Side-chain swaps in an antibody Fv against an HTH arsR-type domain-containing protein

Target, an HTH arsR-type domain-containing protein from Enterobacterales: MHDLSDEFQRANEAQFFLKSISNPSRLLILCALMKTPGLSNSEIATLCGLSVSSTSQYLVKMIDIGILERKKTGKEAHYSIKDERVIEVLTILKKIF

Starting Fv, with heavy (HC) and light (LC) chains each numbered sequentially: VH: EVQLVESGGGLIQPGGSLRLSCVVSGFTISGKAMSWIRQAPGKGLEWVSVIFDDGSTNYADSVKGRFTISRDSSQNTLYLQMNSLRAEDTAVYYCARIGLGFAAWGQGTLVTVSS VL: DIQMTQSPSPLSASVGDRVTITCQASQDIGDNLNWYQQKPGKAPKLLIHDADTLQAGVPSRFSGSGSGTDFTFTISSLQPEDIATYYCQQDYTGVYTFGGGTKVEIK

Computed backbone of the complex, before any changes:
């Protein structure tokens, strides 16, 4: 059953999700991590052509909203996609573009 | 409920040292990026330092070499070691969590550097 | 470092006025800009992140727009409780920079 308030709540959730990945630099990072999970900050920065500082900021943001997860091995952190919906959306976007 | 409580502020002479603490509850600091921001009386906000979740740090040029940010994950506490204090370091010091902006702030602790 | 130039400062307006504050970055920062409200004696409060996304619980009269180097913060109808200083801040890099602030007063 679809009442109007339930549909509106789902639309708001979808909007928040889409906004969270609508940045070109975030999309580049997510594509790199979809191809190769477990990259470090410096590896992501090199692959995406971003500074280490900017990469760190995008990673902090994406971890805060639950899109990415981090695992620390020794002194180095490694990143992977936590939200499987991101993988599904990026797969579609890669087919379209 | 998220709470950040700063302490350790006070009056200190130029050249002195002081260590600020920020005790955090409602989240684990080891998984977050944490920052110090300061505000001189009647002035604007000035970022001071950050420690990222991987332990890497960064500092404003005005404090580089004099201030050290650190954390103790077992006590869920963020620190700022301030050495070689100057009059221009007089400010309220806030700790904050970084994510989508600085969304969680403490209430601040006043540091006054005066002879 | 990325410099953030905020204007006007200060700003006087009447209750019900549309208030606009601008922030200019010294380089392209994409949408990596946040807006804060600070009332006297209080810690700053995040209102808007990523240029245009309102924090939960923030009244809808507040809005943000812009990308690249030019950003705008708007209060659609100024209320007495909106008397505060407003700051922009870039988080494109791990060397965060705040604007100089805009003190909003009721005339």
């Amino acid at each position: 059953m679809h009442d109007l308030s339930d549909e509106f709540q789902r639309a708001n959730e979808a909007q928040f999700f889409l906004k969270s990945i609508s940045n070109p630099s975030r999309l580049l990072i997510l594509c790199a991590l979809m191809k190769t999970p477990g990259l470090s900050n410096s590896e992501i920065a090199t692959l995406c052509g971003l500074s280490v500082s900017s990469t760190s900021q995008y990673l902090v943001k994406m971890i805060d909203i639950g899109i990415l997860e981090r695992k620390k091995t020794g002194k180095e952190a490694h990143y992977s996609i936590k939200d499987e919906r991101v993988i599904e959306v990026l797969t579609i976007l890669k087919k379209i573009f | 409920e998220v709470q950040l409580v700063e302490s350790g502020g006070g009056l200190i002479q130029p050249g002195g040292s002081l260590r600020l603490s920020c005790v955090v509850s409602g989240f684990t600091i080891s998984g977050k990026a944490m920052s110090w921001i300061r505000q001189a009386p009647g002035k604007g906000l000035e970022w001071v330092s950050v420690i990222f979740d991987d332990g890497s740090t960064n500092y404003a040029d005005s404090v580089k070499g004099r201030f050290t940010i650190s954390r103790d994950s077992s006590q869920n506490t963020l620190y700022l070691q301030m050495n070689s204090l100057r009059a221009e370091d007089t400010a309220v010091y806030y700790c904050a969590r970084i994510g989508l902006g600085f969304a969680a702030w403490g209430q601040g602790t006043l540091v006054t550097v005066s002879s | 470092d990325i410099q953030m130039t905020q204007s006007p400062s200060p700003l006087s307006a009447s209750v019900g006025d549309r208030v606009t504050i601008t922030c200019q970055a010294s380089q392209d920062i994409g949408d990596n800009l946040n807006w804060y409200q600070q009332k006297p004696g209080k810690a700053p409060k995040l209102l808007i992140h990523d240029a245009d996304t309102l924090q939960a619980g923030v009244p809808s009269r507040f809005s943000g727009s812009g990308s690249g180097t030019d950003f705008t913060f708007t209060i659609s109808s100024l209320q007495p409780e909106d008397i505060a200083t407003y700051y922009c801040q870039q988080d494109y890099t791990g060397v965060y920079t705040f604007g100089g602030g805009t003190k909003v007063e009721i005339k």

All structures and binding changes here were computed from modelled interfaces, not measured.

1. Swapping HC phenylalanine 52 to tryptophan and LC tyrosine 92 to aspartate gave a predicted gain. The larger HC ring still rested on target Ser56 but no longer packed against Val60. LC Asp92 hydrogen-bonded to target Tyr58, where the tyrosine had made a backbone hydrogen bond to Ser54. Either swap could have been responsible, and both were carried forward as the current lead.

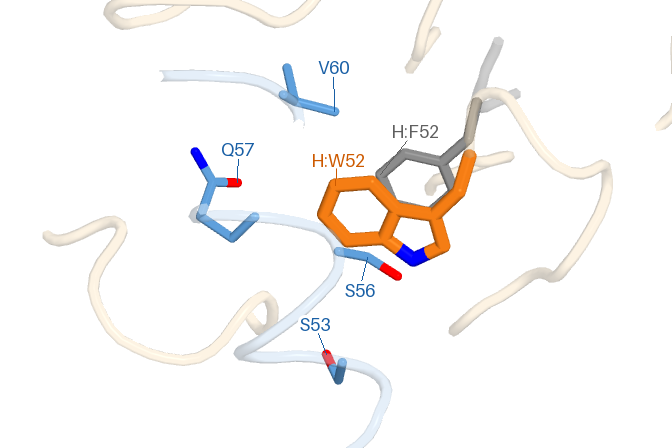
HC phenylalanine 52 to tryptophan, with the old side chain gray, the new one orange, and target Ser53, Ser56, Gln57 and Val60 blue. Only one of the repeated predictions is pictured each time, with dashes for its possible hydrogen bonds; a bond that most other predictions lack is treated as absent in the text.

2. With HC tryptophan 52 to aspartate and LC glycine 94 to lysine, the mutant was expected to be a weaker binder than the current lead. LC Lys94 reached target Ser56, but HC Asp52 only grazed the surface the ring had covered. The Fv shifted, giving up packing on target Val60 and Arg70, which the new hydrogen bonds apparently did not offset.

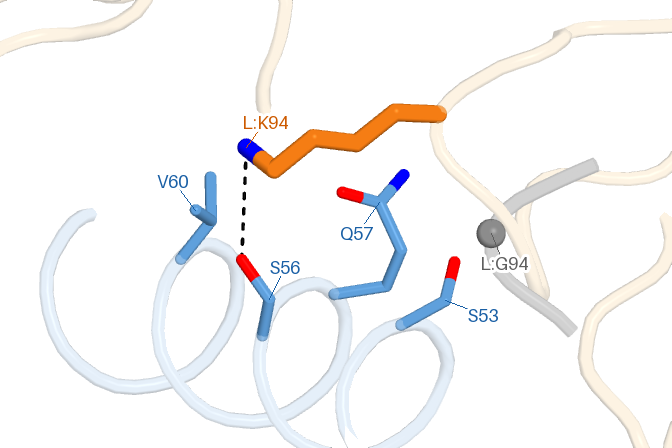
LC glycine 94 to lysine, with target Ser53, Ser56, Gln57 and Val60.

3. HC glycine 99 to serine was predicted to be tolerated, with no real change. The glycine had made little contact, whereas the serine hydrogen-bonded to target Asp64. Neighbouring HC Leu100 lost its backbone bond to that same residue, so this looked like an even trade. The current lead kept glycine.

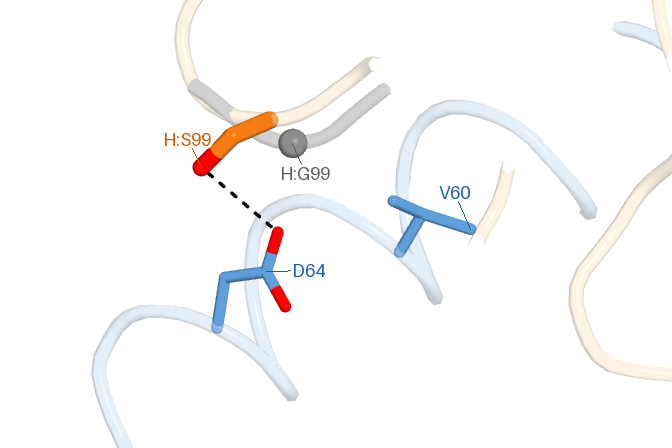
HC glycine 99 to serine, with target Val60 and Asp64.

4. HC leucine 100 to phenylalanine plus LC aspartate 91 to serine produced a large predicted loss, and no reliable binding pose emerged. The leucine had packed on target Lys61 and Ile65, and the aspartate had formed a salt bridge with Lys61. Added bulk, lost charge or both may have disrupted that site.

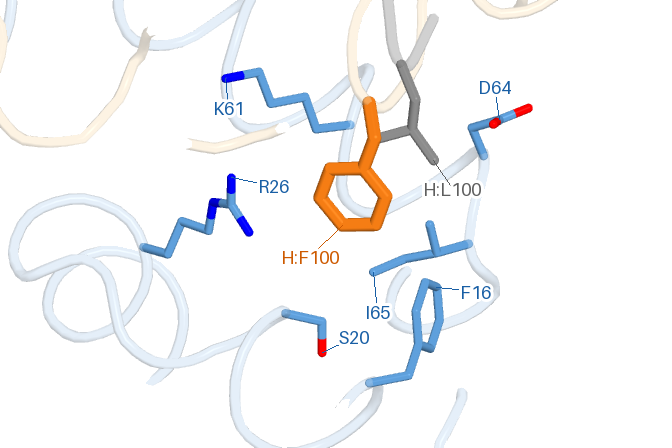
HC leucine 100 to phenylalanine, with target residues including Lys61, Asp64 and Ile65.

5. LC aspartate 52 to glutamate left predicted binding essentially unchanged. The longer acid preserved the salt bridge to target Lys19, though LC Thr53 lost its hydrogen bond there. A flexible lysine can probably accommodate either length. The aspartate stayed.

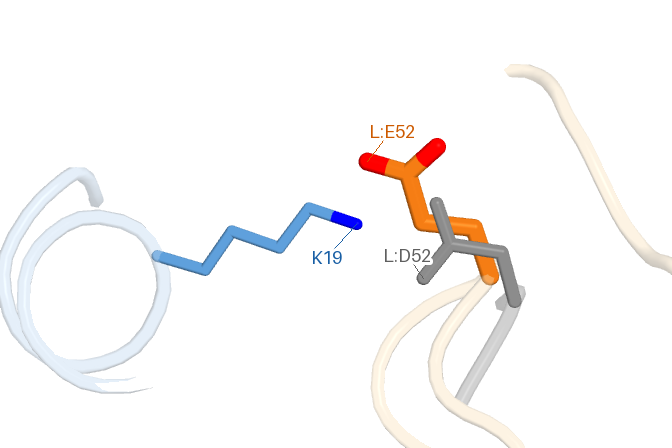
LC aspartate 52 to glutamate, with target Lys19.

6. Combining HC tryptophan 52 to leucine with LC asparagine 32 to aspartate was predicted to be severely damaging. The mutant could not be placed with confidence. It lacked both the ring on target Ser56 and the amide that had hydrogen-bonded to Tyr58 and Lys61, so neither swap could be singled out.

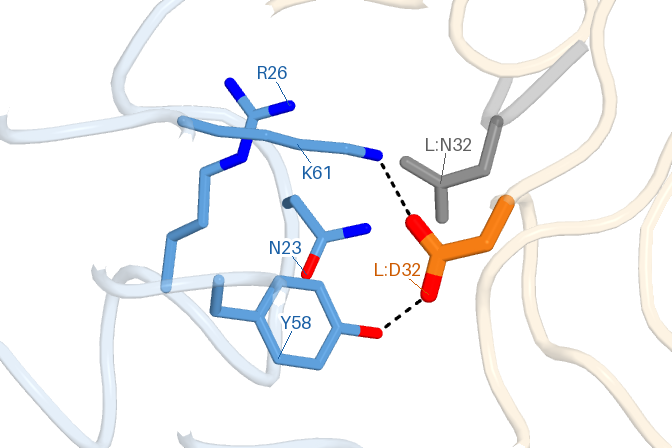
LC asparagine 32 to aspartate, with target Asn23, Arg26, Tyr58 and Lys61.

7. LC aspartate 91 to valine was expected to make a much weaker binder. The salt bridge to target Lys61 gave way to a backbone hydrogen bond with Gln57. Hydrogen bonds from HC Leu100 to target Asp64 and LC Tyr96 to target Gln57 also disappeared, suggesting that the charge pair helped hold the surrounding loops in position.

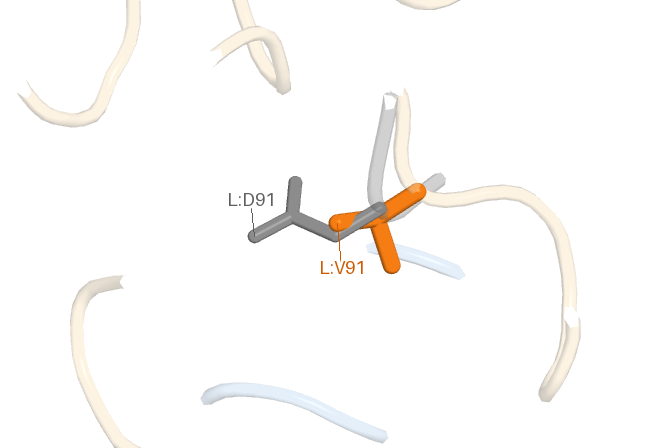
LC aspartate 91 to valine, with the old binder laid onto the new pose and no target residue close enough to draw.

8. A large predicted loss followed HC glycine 99 to valine, with no dependable pose. The glycine had sat close to target Val60 and Asp64. Since serine was tolerated, the likely problem was a branched, nonpolar side chain in a tight space beside an acid.

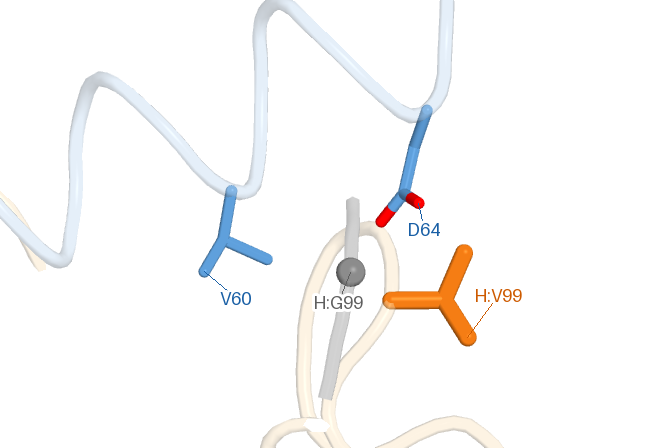
HC glycine 99 to valine, with target Val60 and Asp64.

9. HC alanine 33 to threonine together with LC aspartate 92 to asparagine was predicted to be damaging. Each replacement kept the old contact, HC Thr33 packing on target Val60 and LC Asn92 bonding to target Tyr58. LC Thr93 lost a backbone hydrogen bond to target Ser53, but the contacts otherwise explained little.

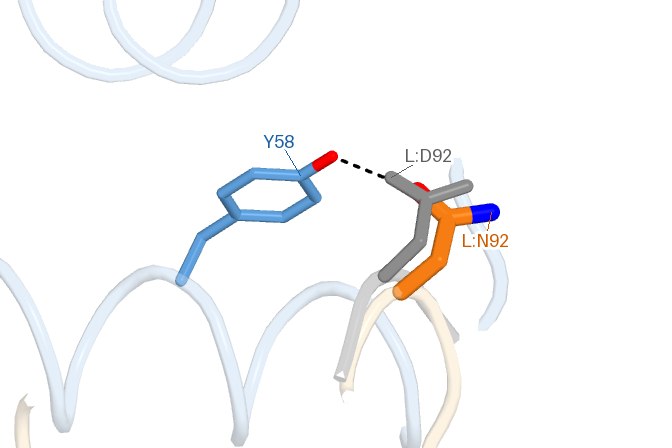
LC aspartate 92 to asparagine, with target Tyr58.

10. HC aspartate 54 to serine, paired with LC asparagine 32 to aspartate, gave a predicted loss. The Fv bound in a different orientation. HC Ser54, at a position that had hardly touched the target, bonded to target Glu13, while LC Asp32 abandoned target Tyr58 and Lys61 for Phe8. Neither mutant carrying LC Asp32 had held the pose, which cast suspicion on that swap without isolating it.

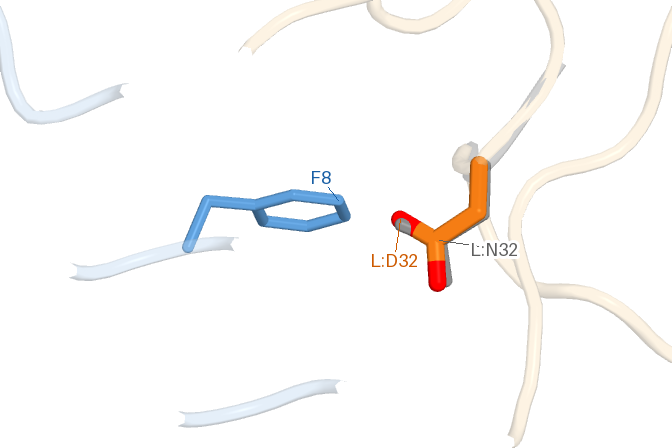
LC asparagine 32 to aspartate, with target Phe8 and the old binder laid onto the new pose.

11. HC glycine 99 to serine with LC threonine 93 to aspartate was predicted to be tolerated, about level with the current lead. This time the serine packed on target Asp64, and HC Leu100 again lost its bond there. LC Asp93 retained the backbone hydrogen bond to target Ser53, though not the one to Ser54. Working through its backbone may have made this position forgiving. Neither swap was kept.

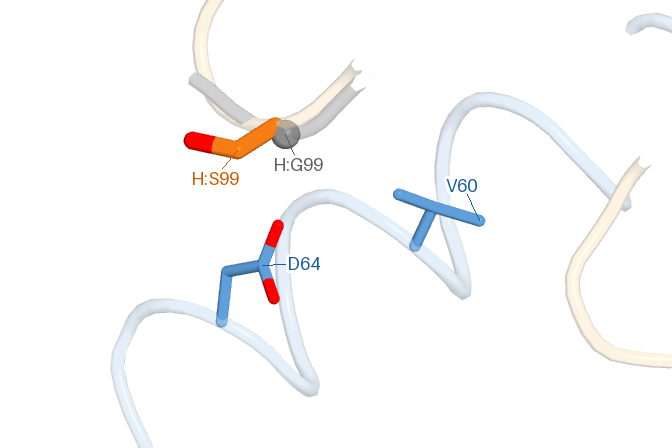
HC glycine 99 to serine, as modelled in the double mutant, with target Val60 and Asp64.

12. The LC asparagine 32 to isoleucine mutant was expected to be a far weaker binder, and it had no convincing pose. Isoleucine cannot reproduce the amide's hydrogen bonds to target Tyr58 and Lys61. Together with the aspartate mutants, this suggested a need for a neutral polar side chain.

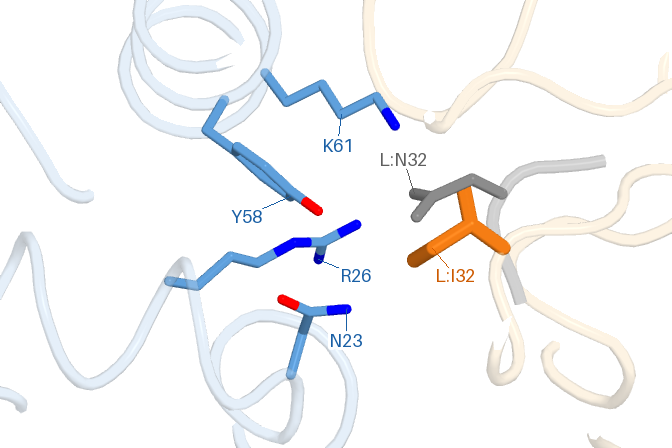
LC asparagine 32 to isoleucine, with target Asn23, Arg26, Tyr58 and Lys61.

13. LC aspartate 50 to asparagine was predicted to be advantageous and became the current lead. Salt bridges to target Arg26 and Lys61 were replaced by a hydrogen bond to Arg26. LC Asp91 now also packed on Lys61, and the backbone of LC Thr93 and Gly94 engaged target Gln57, although LC Tyr96 lost its bond there. Removing a charge may have eased crowding among the acids around Lys61, so a salt bridge was not automatically worth keeping.

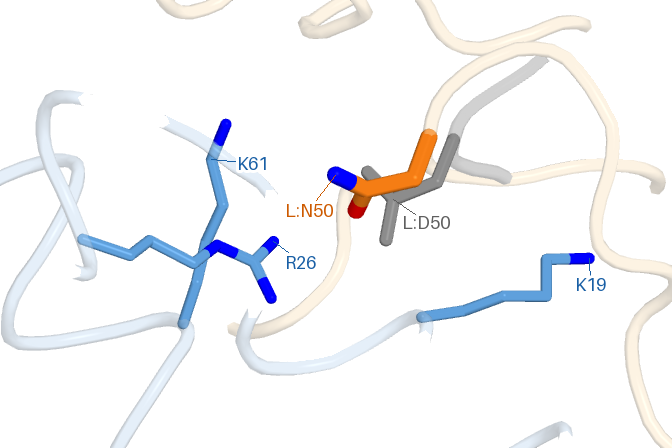
LC aspartate 50 to asparagine, with target Lys19, Arg26 and Lys61.

14. Changing LC aspartate 52 to asparagine and LC aspartate 91 to tryptophan brought a large predicted loss, with no trustworthy pose. The swaps removed the acidic partners of target Lys19 and Lys61, respectively. The earlier valine result made LC position 91 a plausible cause, leaving the cost of LC Asn52 unknown.

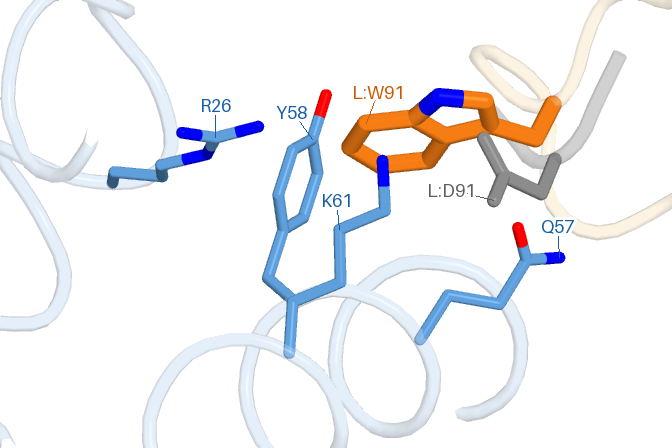
LC aspartate 91 to tryptophan, with target Arg26, Gln57, Tyr58 and Lys61.

15. HC aspartate 53 to glutamate plus HC asparagine 58 to serine was expected to yield a weaker binder. The glutamate still packed on target Arg70 and bonded to Tyr79 on the target's strands, but the Arg70 salt bridge was gone. HC position 58 only brushed target Ser53 in either form. A poorer fit for the longer acid was therefore the likelier explanation, though it was not tested alone.

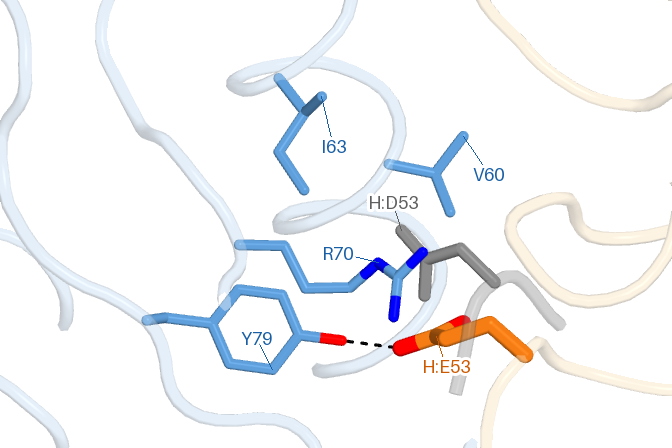
HC aspartate 53 to glutamate, with target Val60, Ile63, Arg70 and Tyr79.

16. HC alanine 33 to threonine, on its own, was predicted to be strongly damaging. Packing on target Val60 persisted, but across the interface LC Asp31 lost its bond to target Asn23, and LC Asn32 and Asp91 stopped packing on target Tyr58 and Lys61. The extra bulk may have nudged the whole Fv, which could also account for the loss in mutant 9.

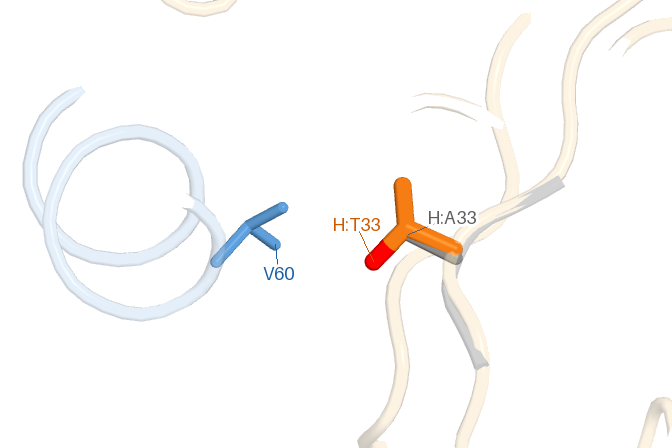
HC alanine 33 to threonine, with target Val60.

17. HC leucine 100 to valine gave a predicted gain and joined the current lead. Valine kept the packing on target Lys61 and the backbone hydrogen bond to Asp64, while no longer packing on Asp64 or Ile65. Nothing new formed, so the contacts did not explain the gain. A smaller side chain may simply have fitted more comfortably against this helix.

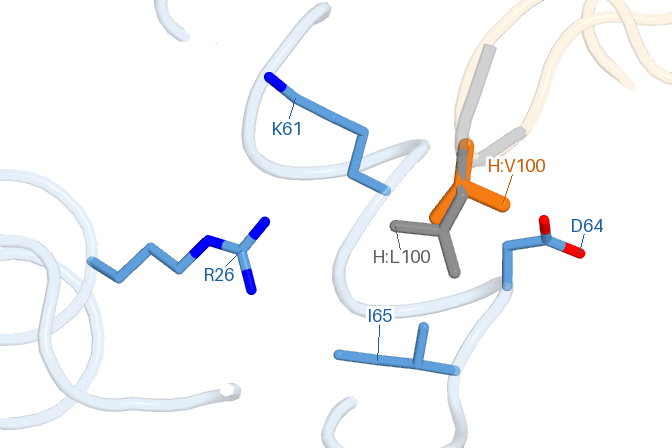
HC leucine 100 to valine, with target Arg26, Lys61, Asp64 and Ile65.

18. LC aspartate 91 to glycine led to a large predicted loss. The backbone hydrogen bond to target Lys61 survived, but the salt bridge and packing did not, and HC Val100 also came off that lysine. Every replacement tried here, small or bulky, had fared badly, pointing to the missing carboxylate as the cause.

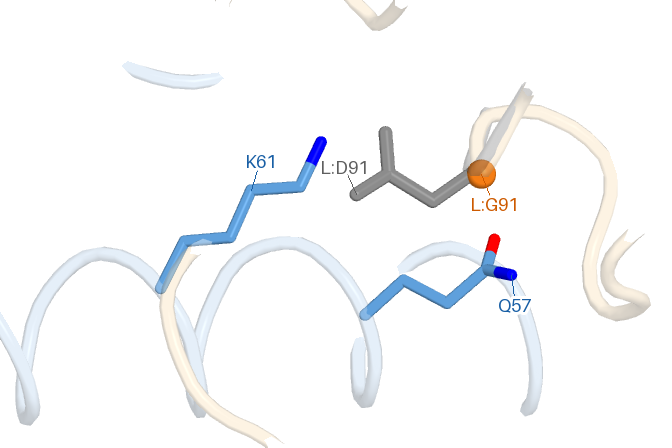
LC aspartate 91 to glycine, with target Gln57 and Lys61.

The best design was mutant 17, carrying HC Trp52, HC Val100, LC Asn50 and LC Asp92. It had a confidently modelled interface and was expected to be a much stronger binder than the starting Fv.

Final sequence: VH: EVQLVESGGGLIQPGGSLRLSCVVSGFTISGKAMSWIRQAPGKGLEWVSVIWDDGSTNYADSVKGRFTISRDSSQNTLYLQMNSLRAEDTAVYYCARIGVGFAAWGQGTLVTVSS VL: DIQMTQSPSPLSASVGDRVTITCQASQDIGDNLNWYQQKPGKAPKLLIHNADTLQAGVPSRFSGSGSGTDFTFTISSLQPEDIATYYCQQDDTGVYTFGGGTKVEIK

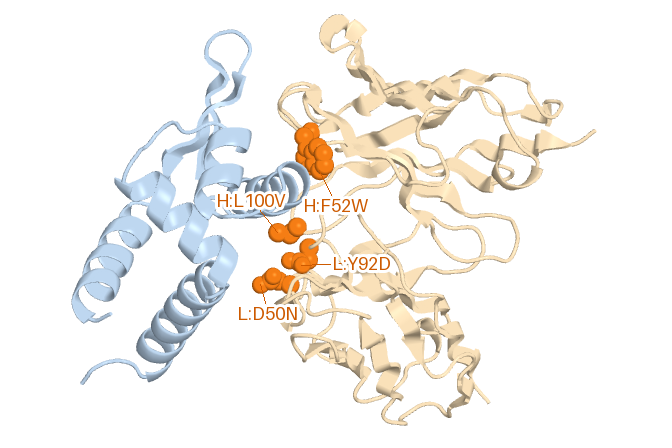
The final complex, with the target pale blue, the binder pale orange and side chains that differ from the start as orange spheres.

For this target, the predictions favored a binder centred on the helical face from Ser53 to Asp64. Target Lys61 was best served by an acid at LC 91, a neutral amide at LC 32 that also engaged target Tyr58, and a compact hydrophobe at HC 100. At LC 50, an amide facing target Arg26 was preferred to another acid.

Around that centre, the favored design had an aromatic ring at HC 52 over target Ser53 and Ser56, aspartate at HC 53 for target Arg70 and Tyr79, an acid of either length at LC 52 for target Lys19, and aspartate at LC 92 for target Tyr58. Support for these was less direct, coming mostly from paired swaps. The clearest things to avoid, by prediction, were losing the LC 91 charge, putting a hydrophobe at LC 32, and adding branched side chains at HC 33 or HC 99, close to target Val60.